The target is Cmr5, a CRISPR type III-B/RAMP module-associated protein from Deltaproteobacteria bacterium; the sequence may be one domain of it.

Target sequence: MPLQGRVFAASALCQRRIAMEKIFKTTDQKRAKIVFEHIMEIKARDGDAELAKKYGSLALAAPTLIRTAGLVQALAFYEAKGGAKGNKHHLELIKNWTRELRDLKVIPEDKESLREYATSDSCGLVEYMRLSREVLALSQWHRRFAQSVLKAETGG

Starting nanobody, numbered straight along the chain: QVQLVETGGGLVQPGGSLRLSCAASGFTDDIYVIGWARQVPGKGLEWVSYIFQSGNTAYQDSVKGRFTISRDNAKSTVYLQMNSLKPEDTAVYYCATNAYSFETGKLFDSWGQGTQVTVSS

Backbone model:
Amino acid sequence: MPLQGRVFAASALCQRRIAMEKIFKTTDQKRAKIVFEHIMEIKARDGDAELAKKYGSLALAAPTLIRTAGLVQALAFYEAKGGAKGNKHHLELIKNWTRELRDLKVIPEDKESLREYATSDSCGLVEYMRLSREVLALSQWHRRFAQSVLKAETGG
Amino acid sequence: QVQLVETGGGLVQPGGSLRLSCAASGFTDDIYVIGWARQVPGKGLEWVSYIFQSGNTAYQDSVKGRFTISRDNAKSTVYLQMNSLKPEDTAVYYCATNAYSFETGKLFDSWGQGTQVTVSS
Repeated sequence: MPLQGRVFAASALCQRRIAMEKIFKTTDQKRAKIVFEHIMEIKARDGDAELAKKYGSLALAAPTLIRTAGLVQALAFYEAKGGAKGNKHHLELIKNWTRELRDLKVIPEDKESLREYATSDSCGLVEYMRLSREVLALSQWHRRFAQSVLKAETGG
Repeated sequence: QVQLVETGGGLVQPGGSLRLSCAASGFTDDIYVIGWARQVPGKGLEWVSYIFQSGNTAYQDSVKGRFTISRDNAKSTVYLQMNSLKPEDTAVYYCATNAYSFETGKLFDSWGQGTQVTVSS
């Protein structure tokens, strides 16, 4: 966002606040850009309104599950569900979170399983809490785009 | 604010090639994907190909292996290289965006005016 000349004449505290706000926007905007791409892939690749609808409904519910059950429990739940016929959208969501985290360099490039990483020795308490916040942030963008791009609706 | 201008359409024989160009301007901090849709005579509008800000691409199954979308960021131009053209590729081709505005929190679309591609003997 361009800065006006009056902003540059502002106090040093105002200049620091503007710089910090830009940094936060850029980080969250990177999440949004990656998630948007994956949502558009679901919409375009599927061609099947049923699968996009199921993915969208799942994306609406995911942030609440993560907040209430915790990250590892949410992942285990979705993996168990994804083993059943007609529920592959659960695995698609986990796959998307996992590659989003790799692209953002939150998890190592060689990790194919988010749950494996989240339970590994290299993911201690501090790292687990950071990982959980990152997945929650991604899940909020998935929810937003599920509503706007996939036309998912919450129960009423 | 977003402006899209297509060029490169024309008449070509089956098996021939064309390259479409889309000059794109007016993007800001918004999220967008840009690509091509086509209006086939007697049918509705269908997407053809997209290129994401990341550089990743997507194609409709009927054009995979024949069409290639690319982007030149220095020229703010998106290209669609169409090879092995078939009569069923005859359509008006539109450069189009799907975009999300961080400022409004809403999706918006922008469309060019279209360029005719005719594949005929």

Every structure and every ranking here is the output of a computer model, not a laboratory measurement.

## Variant 1: positions 52 and 100

The starting design is the reference, the design a variant is compared with. Its Phe52, in CDR2, rests against Glu37 and Met40 of the target. Its Tyr100, in CDR3, rests against Trp141 and Phe145. What follows from two replacements together, phenylalanine 52 to lysine and tyrosine 100 to valine?

Prediction: the variant ranks far worse, and the reference stands. The model no longer settles on a docked pose it trusts, so there are no new contacts to read. A likely reason is that both replacements remove an aromatic ring from a largely nonpolar surface, though the pair cannot show which loss matters more.

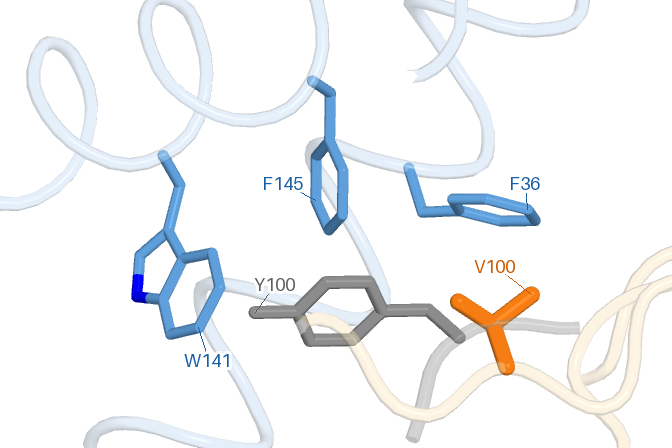
Tyrosine 100 to valine, laid onto the earlier design's pose, with target residues Phe36, Trp141 and Phe145; the old side chain is gray, the new one orange and the target's residues blue. The close-ups each come from a single predicted structure, whose polar contacts are dashed; a bond that most other predictions lack is treated as absent in the text.

## Variant 2: position 31

The binder's Ile31, in CDR1, touches Ala32, Lys33 and Phe36 of the target. Does it matter if the side chain becomes slightly smaller, through isoleucine 31 to valine?

Prediction: the replacement is neutral, ranking about level with the reference, which is kept. Val31 touches the same three target residues. Valine is nearly as large as isoleucine and just as nonpolar, which probably explains why so little changes.

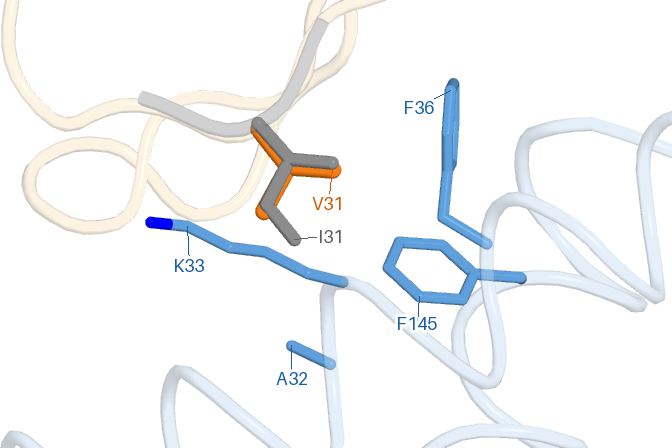
Isoleucine 31 to valine, with target residues Ala32, Lys33, Phe36 and Phe145.

## Variant 3: positions 52, 100 and 102

Phe52 and Tyr100 hold the contacts already described, and Phe102, also in CDR3, lies against Gln29, Ala32 and Trp141 of the target. How does the binder fare with phenylalanine 52 to histidine, tyrosine 100 to leucine and phenylalanine 102 to threonine?

Prediction: this variant is much less likely to bind, by the model, and the reference is unchanged. Again no trustworthy docked pose emerges. The three replacements together give up much of the binder's large aromatic surface, which may be the cause, but the blame cannot be divided among them.

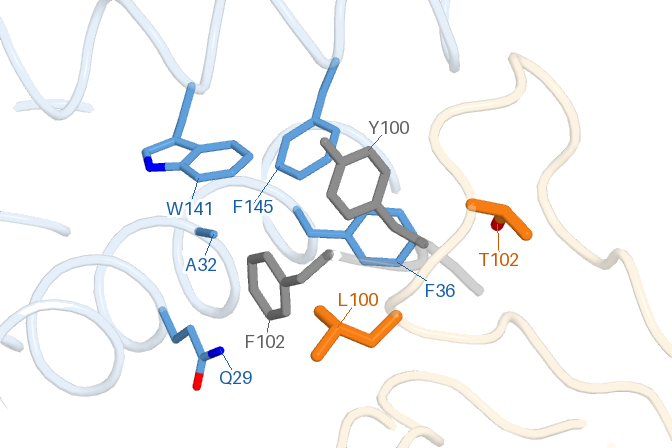
Tyrosine 100 to leucine and phenylalanine 102 to threonine, laid onto the earlier design's pose, with target residues Gln29, Ala32, Phe36, Trp141 and Phe145.

## Variant 4: position 52

Now take one position by itself. Phe52 touches Glu37 and Met40 of the target. Is a nonpolar side chain without a ring enough there, as in phenylalanine 52 to leucine?

Prediction: the single replacement is strongly deleterious, and the reference keeps its phenylalanine. The model loses its grip on the docked pose. Leucine is nonpolar too, so greasiness alone seems not to suffice; the larger aromatic ring is probably what this spot needs.

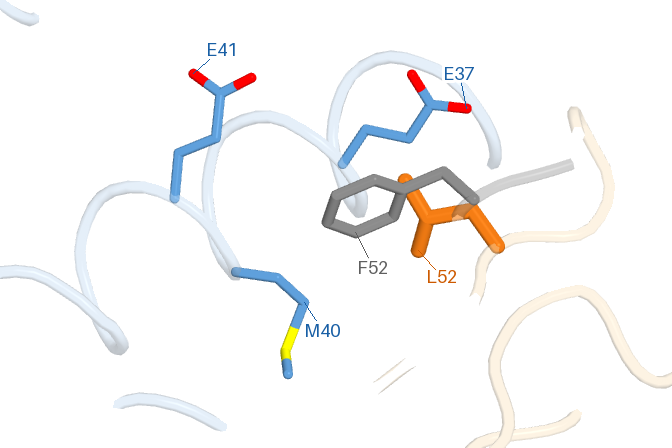
Phenylalanine 52 to leucine, with target residues Glu37, Met40 and Glu41.

## Variant 5: positions 52 and 102

What if leucine replaces two aromatic residues, with phenylalanine 52 to leucine and phenylalanine 102 to leucine? In the reference, Phe52 meets Glu37 and Met40, while Phe102 meets Gln29, Ala32 and Trp141.

Prediction: the variant scores far below the reference, which stays in place. No reliable pose is found. The leucine at position 52 is already predicted to do this much harm by itself, so the result says little about position 102.

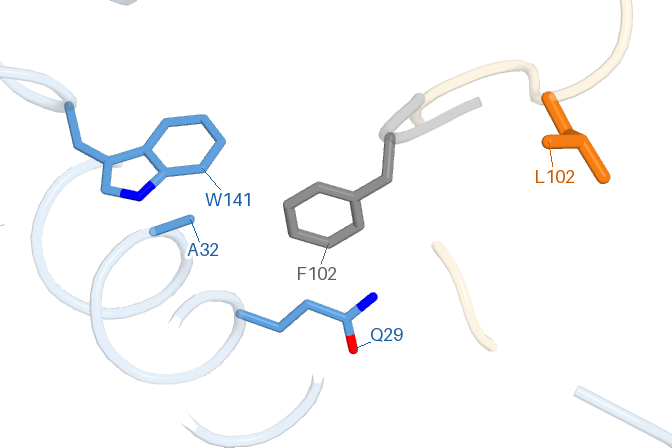
Phenylalanine 102 to leucine, laid onto the earlier design's pose, with target residues Gln29, Ala32 and Trp141.

## Variant 6: position 100

Tyr100 faces two aromatic residues of the target, Trp141 and Phe145. Can a long, positively charged side chain do its work, as in tyrosine 100 to lysine?

Prediction: binding is expected to weaken greatly, and the reference does not move. The docked pose becomes uncertain once more. This time the replacement stands alone, so the loss belongs to position 100. Lysine offers charge in place of a ring, which probably suits Trp141 and Phe145 poorly.

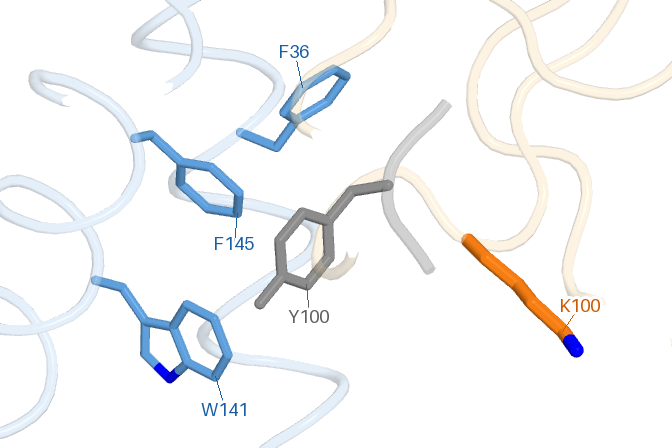
Tyrosine 100 to lysine, with target residues Phe36, Trp141 and Phe145.

## Variant 7: positions 53 and 58

Two CDR2 residues do little in the reference. Gln53 only grazes Lys33 of the target, and Ala58 makes no lasting contact. What do larger side chains bring, with glutamine 53 to tyrosine and alanine 58 to leucine?

Prediction: the variant ranks better, and both replacements pass into the new reference. Tyr53 now lies against Lys33, and Leu58 against Ala44. The pose also shifts: the backbone of the binder's Asp29 hydrogen-bonds to Lys33, and Tyr32 touches Ala32 and Lys33, while Ile31 loses Ala32, Lys33 and Phe36. Leu58 probably helps by adding nonpolar surface, but the pair leaves the credit open.

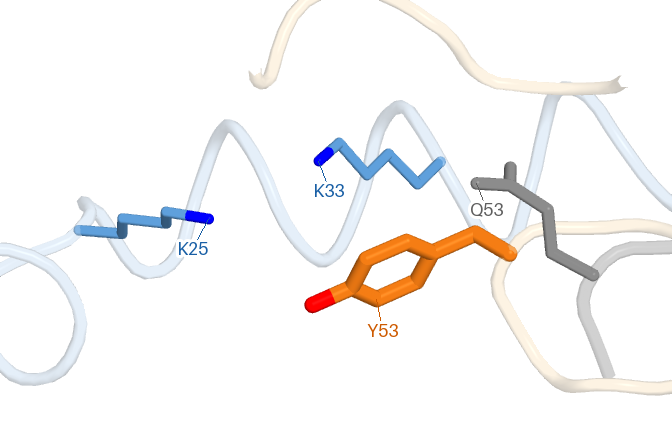
Glutamine 53 to tyrosine, with target residues Lys25 and Lys33.

## Variant 8: position 53

With Leu58 kept in place, Tyr53 can be examined separately. It rests against Lys33 of the target. What does tyrosine 53 to glutamine, a return to the original residue, do?

Prediction: this variant scores above the reference and replaces it, carrying Gln53 and Leu58 forward. Gln53 again makes only slight contact with Lys33. Ile31 recovers Ala32, Lys33 and Phe36, while Asp29 and Tyr32 give up their new contacts. The return of nonpolar Ile31 to Phe36 may outweigh what Tyr53 offered. Only Leu58 now separates the reference from the start, so the gain over the start traces to that residue.

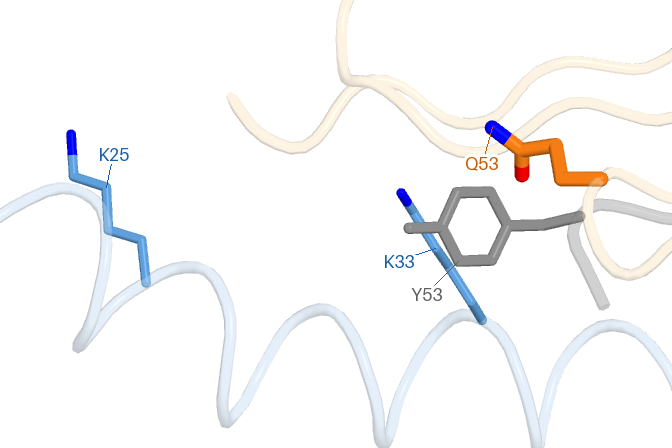
Tyrosine 53 to glutamine, with target residues Lys25 and Lys33.

## Variant 9: positions 31 and 102

In the present reference, Ile31 touches Ala32, Lys33, Phe36 and Phe145 of the target, and Phe102 touches Gln29, Ala32 and Trp141. Do added hydroxyl groups help, with isoleucine 31 to tyrosine and phenylalanine 102 to tyrosine?

Prediction: the pair is strongly deleterious, and the reference remains. Yet there are new hydrogen bonds: Tyr31 to the backbone of Gln29, and Tyr102 to Asp28. Tyr102 keeps its old contacts, but Tyr31 loses Phe36 and Phe145. Elsewhere Val33 trades Phe36 for Met40, Trp47 loses Ala44, and Asn56 loses its hydrogen bond to Glu37; Tyr50 gains Ala44 and Phe52 gains Glu41. Polar gains perhaps fail to repay the lost nonpolar contact.

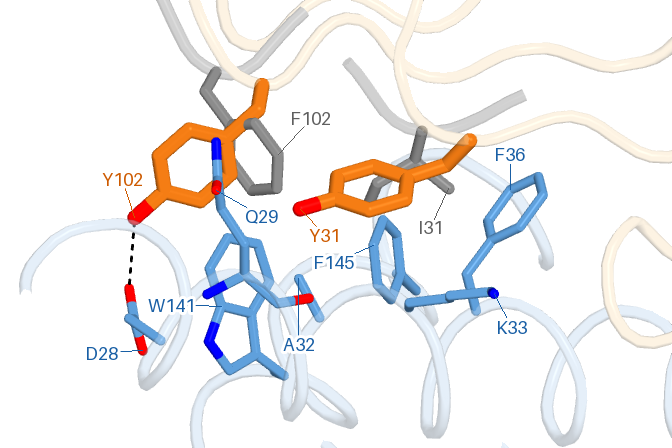
Isoleucine 31 to tyrosine and phenylalanine 102 to tyrosine, with target residues Asp28, Gln29, Ala32, Lys33, Phe36, Trp141 and Phe145.

## Variant 10: positions 30, 58 and 98

Asp30, in CDR1, just reaches Lys33 of the target; Leu58 rests against Glu41; Asn98, in CDR3, skims Phe36 and Met40. What comes of aspartate 30 to glycine, leucine 58 to glycine and asparagine 98 to aspartate?

Prediction: the variant ranks worse, and none of the three is carried forward. Asp98 does form a salt bridge with Lys43. Gly30 still just reaches Lys33, but Gly58 has no lasting contact. Phe52 gains Phe36, while Trp47 loses Ala44, Tyr50 loses Met40 and Asn56 loses its packing against Glu37. Losing leucine's nonpolar bulk at position 58 is a plausible part of the cost.

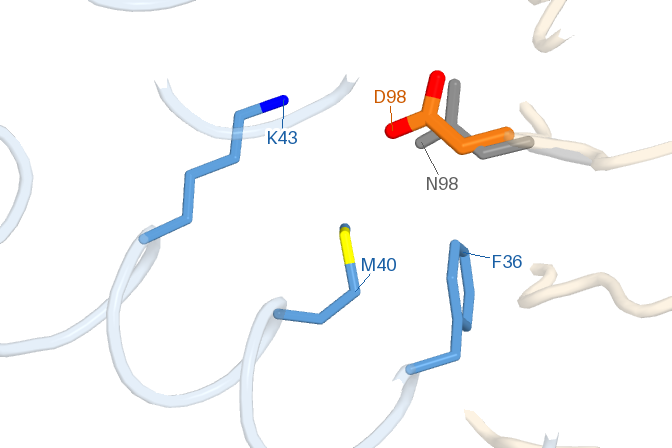
Asparagine 98 to aspartate, with target residues Phe36, Met40 and Lys43.

## Variant 11: positions 30, 98 and 109

The reference still has Asp30 near Lys33 and Asn98 skimming Phe36 and Met40. Asp109, in CDR3, has no lasting contact with the target. How do aspartate 30 to glycine, asparagine 98 to leucine and aspartate 109 to serine fare together?

Prediction: the trio is beneficial, ranking better, and all three replacements enter the new reference. Leu98 now rests squarely against Phe36 and Met40. Gly30 makes the same slight contact as before, and Ser109 makes none. Phe52 gains Phe36, while Asn56 loses its packing against Glu37. Leucine's nonpolar match to Phe36 and Met40 is the likeliest help, though no variant separates the three.

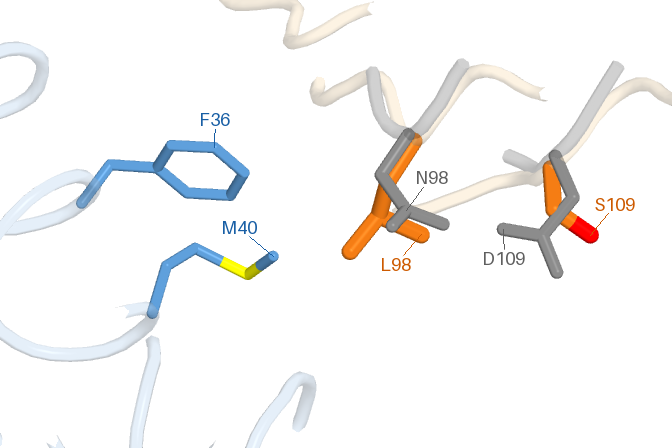
Asparagine 98 to leucine and aspartate 109 to serine, with target residues Phe36 and Met40.

## Variant 12: position 100

Tyr100 still lies against Trp141 and Phe145 of the target. Does a small polar side chain serve, as in tyrosine 100 to asparagine?

Prediction: the variant is far less likely to bind, by the model, so Tyr100 stays in the reference. Asn100 keeps Phe145 but loses Trp141. Its neighbor Phe102 loses Ala32 and Trp141 and gains Lys33. Asparagine has no ring and is more polar, a probable mismatch for this aromatic pair.

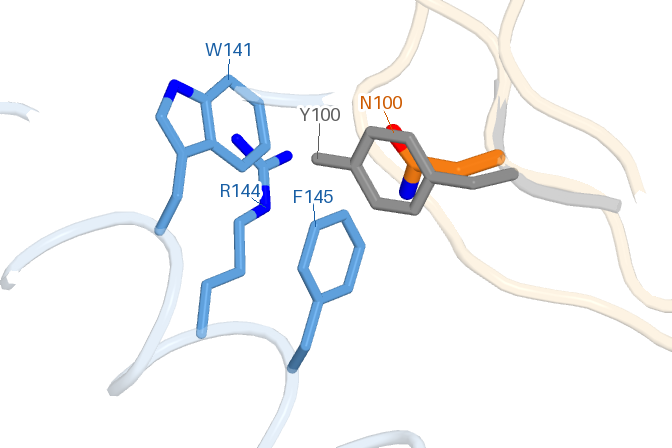
Tyrosine 100 to asparagine, with target residues Trp141, Arg144 and Phe145.

## Variant 13: position 54

Ser54, in CDR2, hydrogen-bonds to Glu37 of the target. What does a bulkier side chain that can also hydrogen-bond do, in serine 54 to histidine?

Prediction: the replacement ranks worse, and the reference keeps its serine. His54 still hydrogen-bonds to Glu37, and the binder's Asp61 comes to lie against Asp46. The contacts do not plainly explain the drop; histidine's larger size is one possibility.

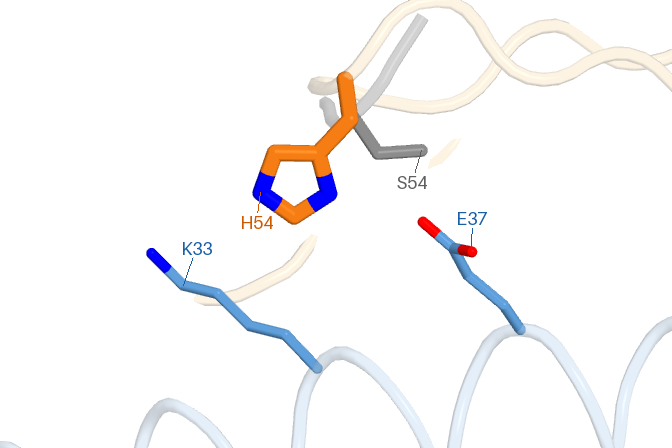
Serine 54 to histidine, with target residues Lys33 and Glu37.

## Variant 14: positions 31, 50 and 98

Ile31 touches Ala32, Lys33 and Phe36 of the target, Tyr50 in CDR2 touches Met40, and Leu98 touches Phe36 and Met40. What is the effect of isoleucine 31 to threonine, tyrosine 50 to asparagine and leucine 98 to phenylalanine?

Prediction: binding is expected to weaken, and the reference holds. Thr31 loses Ala32, Asn50 loses its contact altogether, and Phe98 swaps Phe36 for Val149 while keeping Met40. Phe52 also loses Phe36, and Phe102 exchanges Trp141 for Lys33. Two of the new side chains are more polar, which may suit this nonpolar surface less well, but the shares are unknown.

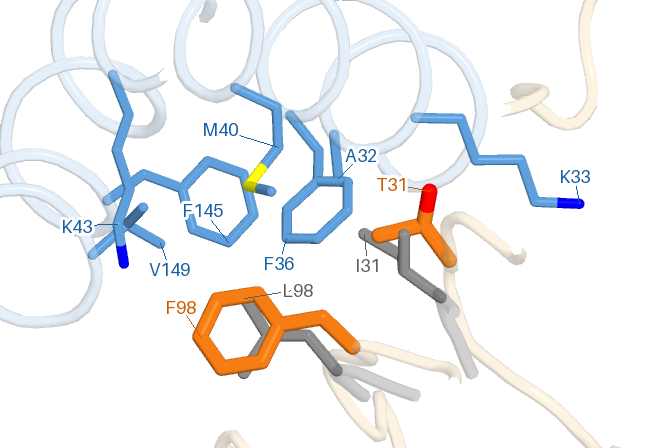
Isoleucine 31 to threonine and leucine 98 to phenylalanine, with target residues Ala32, Lys33, Phe36, Met40, Lys43, Phe145 and Val149.

## Variant 15: positions 58 and 102

Leu58 now rests against Met40 and Glu41 of the target, and Phe102 against Gln29, Ala32 and Trp141. Can both shrink, with leucine 58 to glycine and phenylalanine 102 to leucine?

Prediction: the variant ranks far below the reference, which is retained. The model offers no pose to rely on. Both replacements remove nonpolar bulk, a reasonable explanation for the loss, but they are not tested apart.

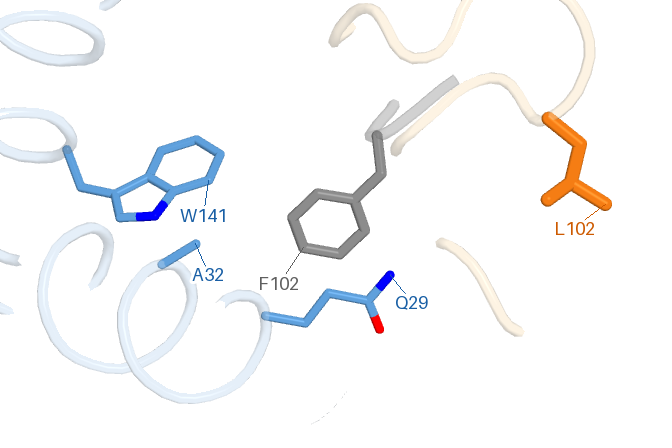
Phenylalanine 102 to leucine, laid onto the earlier design's pose, with target residues Gln29, Ala32 and Trp141.

## Variant 16: positions 52, 54 and 58

Three CDR2 residues change here. Phe52 touches Phe36, Glu37 and Met40 of the target, Ser54 hydrogen-bonds to Glu37, and Leu58 touches Met40 and Glu41. Might phenylalanine 52 to arginine, serine 54 to histidine and leucine 58 to tyrosine exploit the nearby acidic residues?

Prediction: the trio is strongly deleterious, and the reference is untouched. No dependable pose remains. Arginine's charge could attract Glu37, but it cannot supply the nonpolar ring that Phe52 gives to Phe36 and Met40, a likely contributor to the loss.

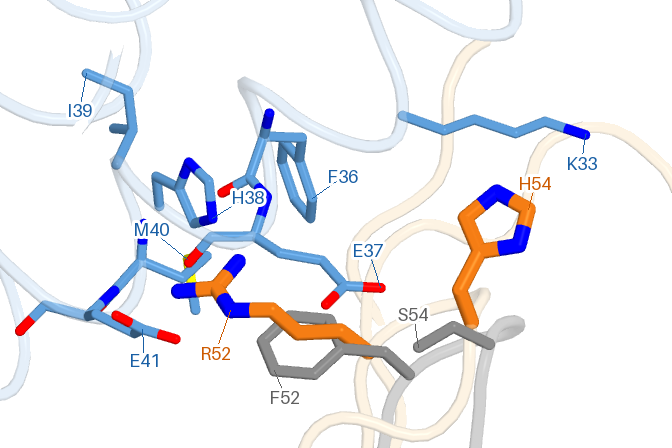
Phenylalanine 52 to arginine and serine 54 to histidine, laid onto the earlier design's pose, with target residues Lys33, Phe36, Glu37, His38, Ile39, Met40 and Glu41.

## Variant 17: positions 29, 30 and 31

In CDR1 of the reference, Asp29 has no lasting contact, Gly30 just reaches Lys33 of the target, and Ile31 touches Ala32, Lys33 and Phe36. What happens with aspartate 29 to threonine, glycine 30 to tryptophan and isoleucine 31 to tyrosine?

Prediction: the variant ranks far worse, and the reference survives. Tyr31 gains a hydrogen bond to Glu37 and keeps Lys33 and Phe36, but loses Ala32. Neither Thr29 nor Trp30 makes a lasting contact. These modest changes do not account for so large a drop; added bulk in CDR1 may play a part.

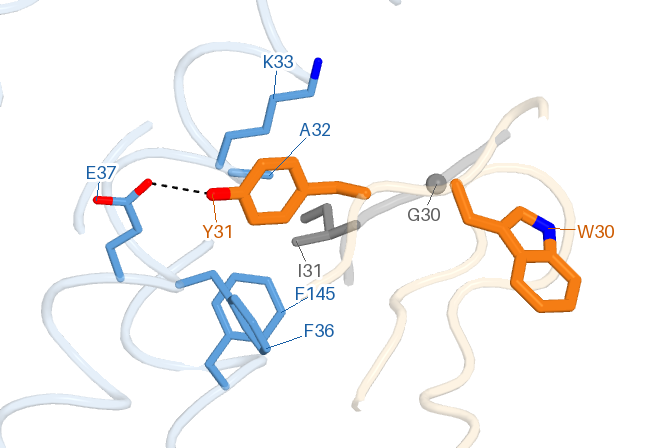
Isoleucine 31 to tyrosine and glycine 30 to tryptophan, with target residues Ala32, Lys33, Phe36, Glu37 and Phe145.

## The final design

The best design is the reference set by variant 11. It differs from the start by aspartate 30 to glycine, alanine 58 to leucine, asparagine 98 to leucine and aspartate 109 to serine, and it ranks far better than the start.

Final sequence: QVQLVETGGGLVQPGGSLRLSCAASGFTDGIYVIGWARQVPGKGLEWVSYIFQSGNTLYQDSVKGRFTISRDNAKSTVYLQMNSLKPEDTAVYYCATLAYSFETGKLFSSWGQGTQVTVSS

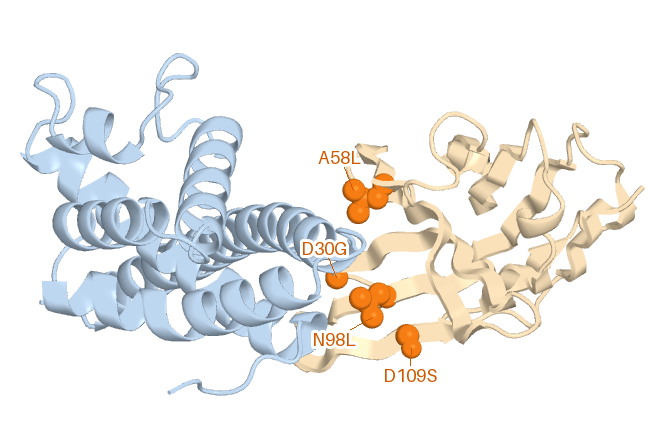
The whole final complex, with the target in pale blue, the binder in pale orange, and the side chains that differ from the start as orange spheres.

## What this target wants from a binder

The predictions favor a nonpolar, partly aromatic binder face against the target's helices. Position 52 needs phenylalanine: leucine alone fails badly, and lysine, histidine and arginine fail in combinations. Position 100 needs tyrosine, since lysine and asparagine each fail alone. Phenylalanine looks best at 102, but its replacements are never tested singly.

Around Phe36 and Met40, medium-sized nonpolar side chains do well. Isoleucine or valine serves at 31, while threonine and tyrosine there appear only in losing combinations. Leucine at 58 has the clearest support among the gains. Leucine at 98 is promising, though it arrives with two other replacements.

Glu37 is best met by the small, hydrogen-bonding Ser54; histidine ranks worse there. Asn56 also hydrogen-bonds to Glu37, but is never replaced. Val33, Trp47 and Leu107 add nonpolar contacts and are likewise untested. The binder's Asp61 sits near Asp46, a like charge that might be worth relieving.

What to avoid, by these predictions, is trading a ring at 52 or 100 for charge, polarity or a smaller side chain, and trusting a new hydrogen bond or salt bridge to make up for lost nonpolar contact.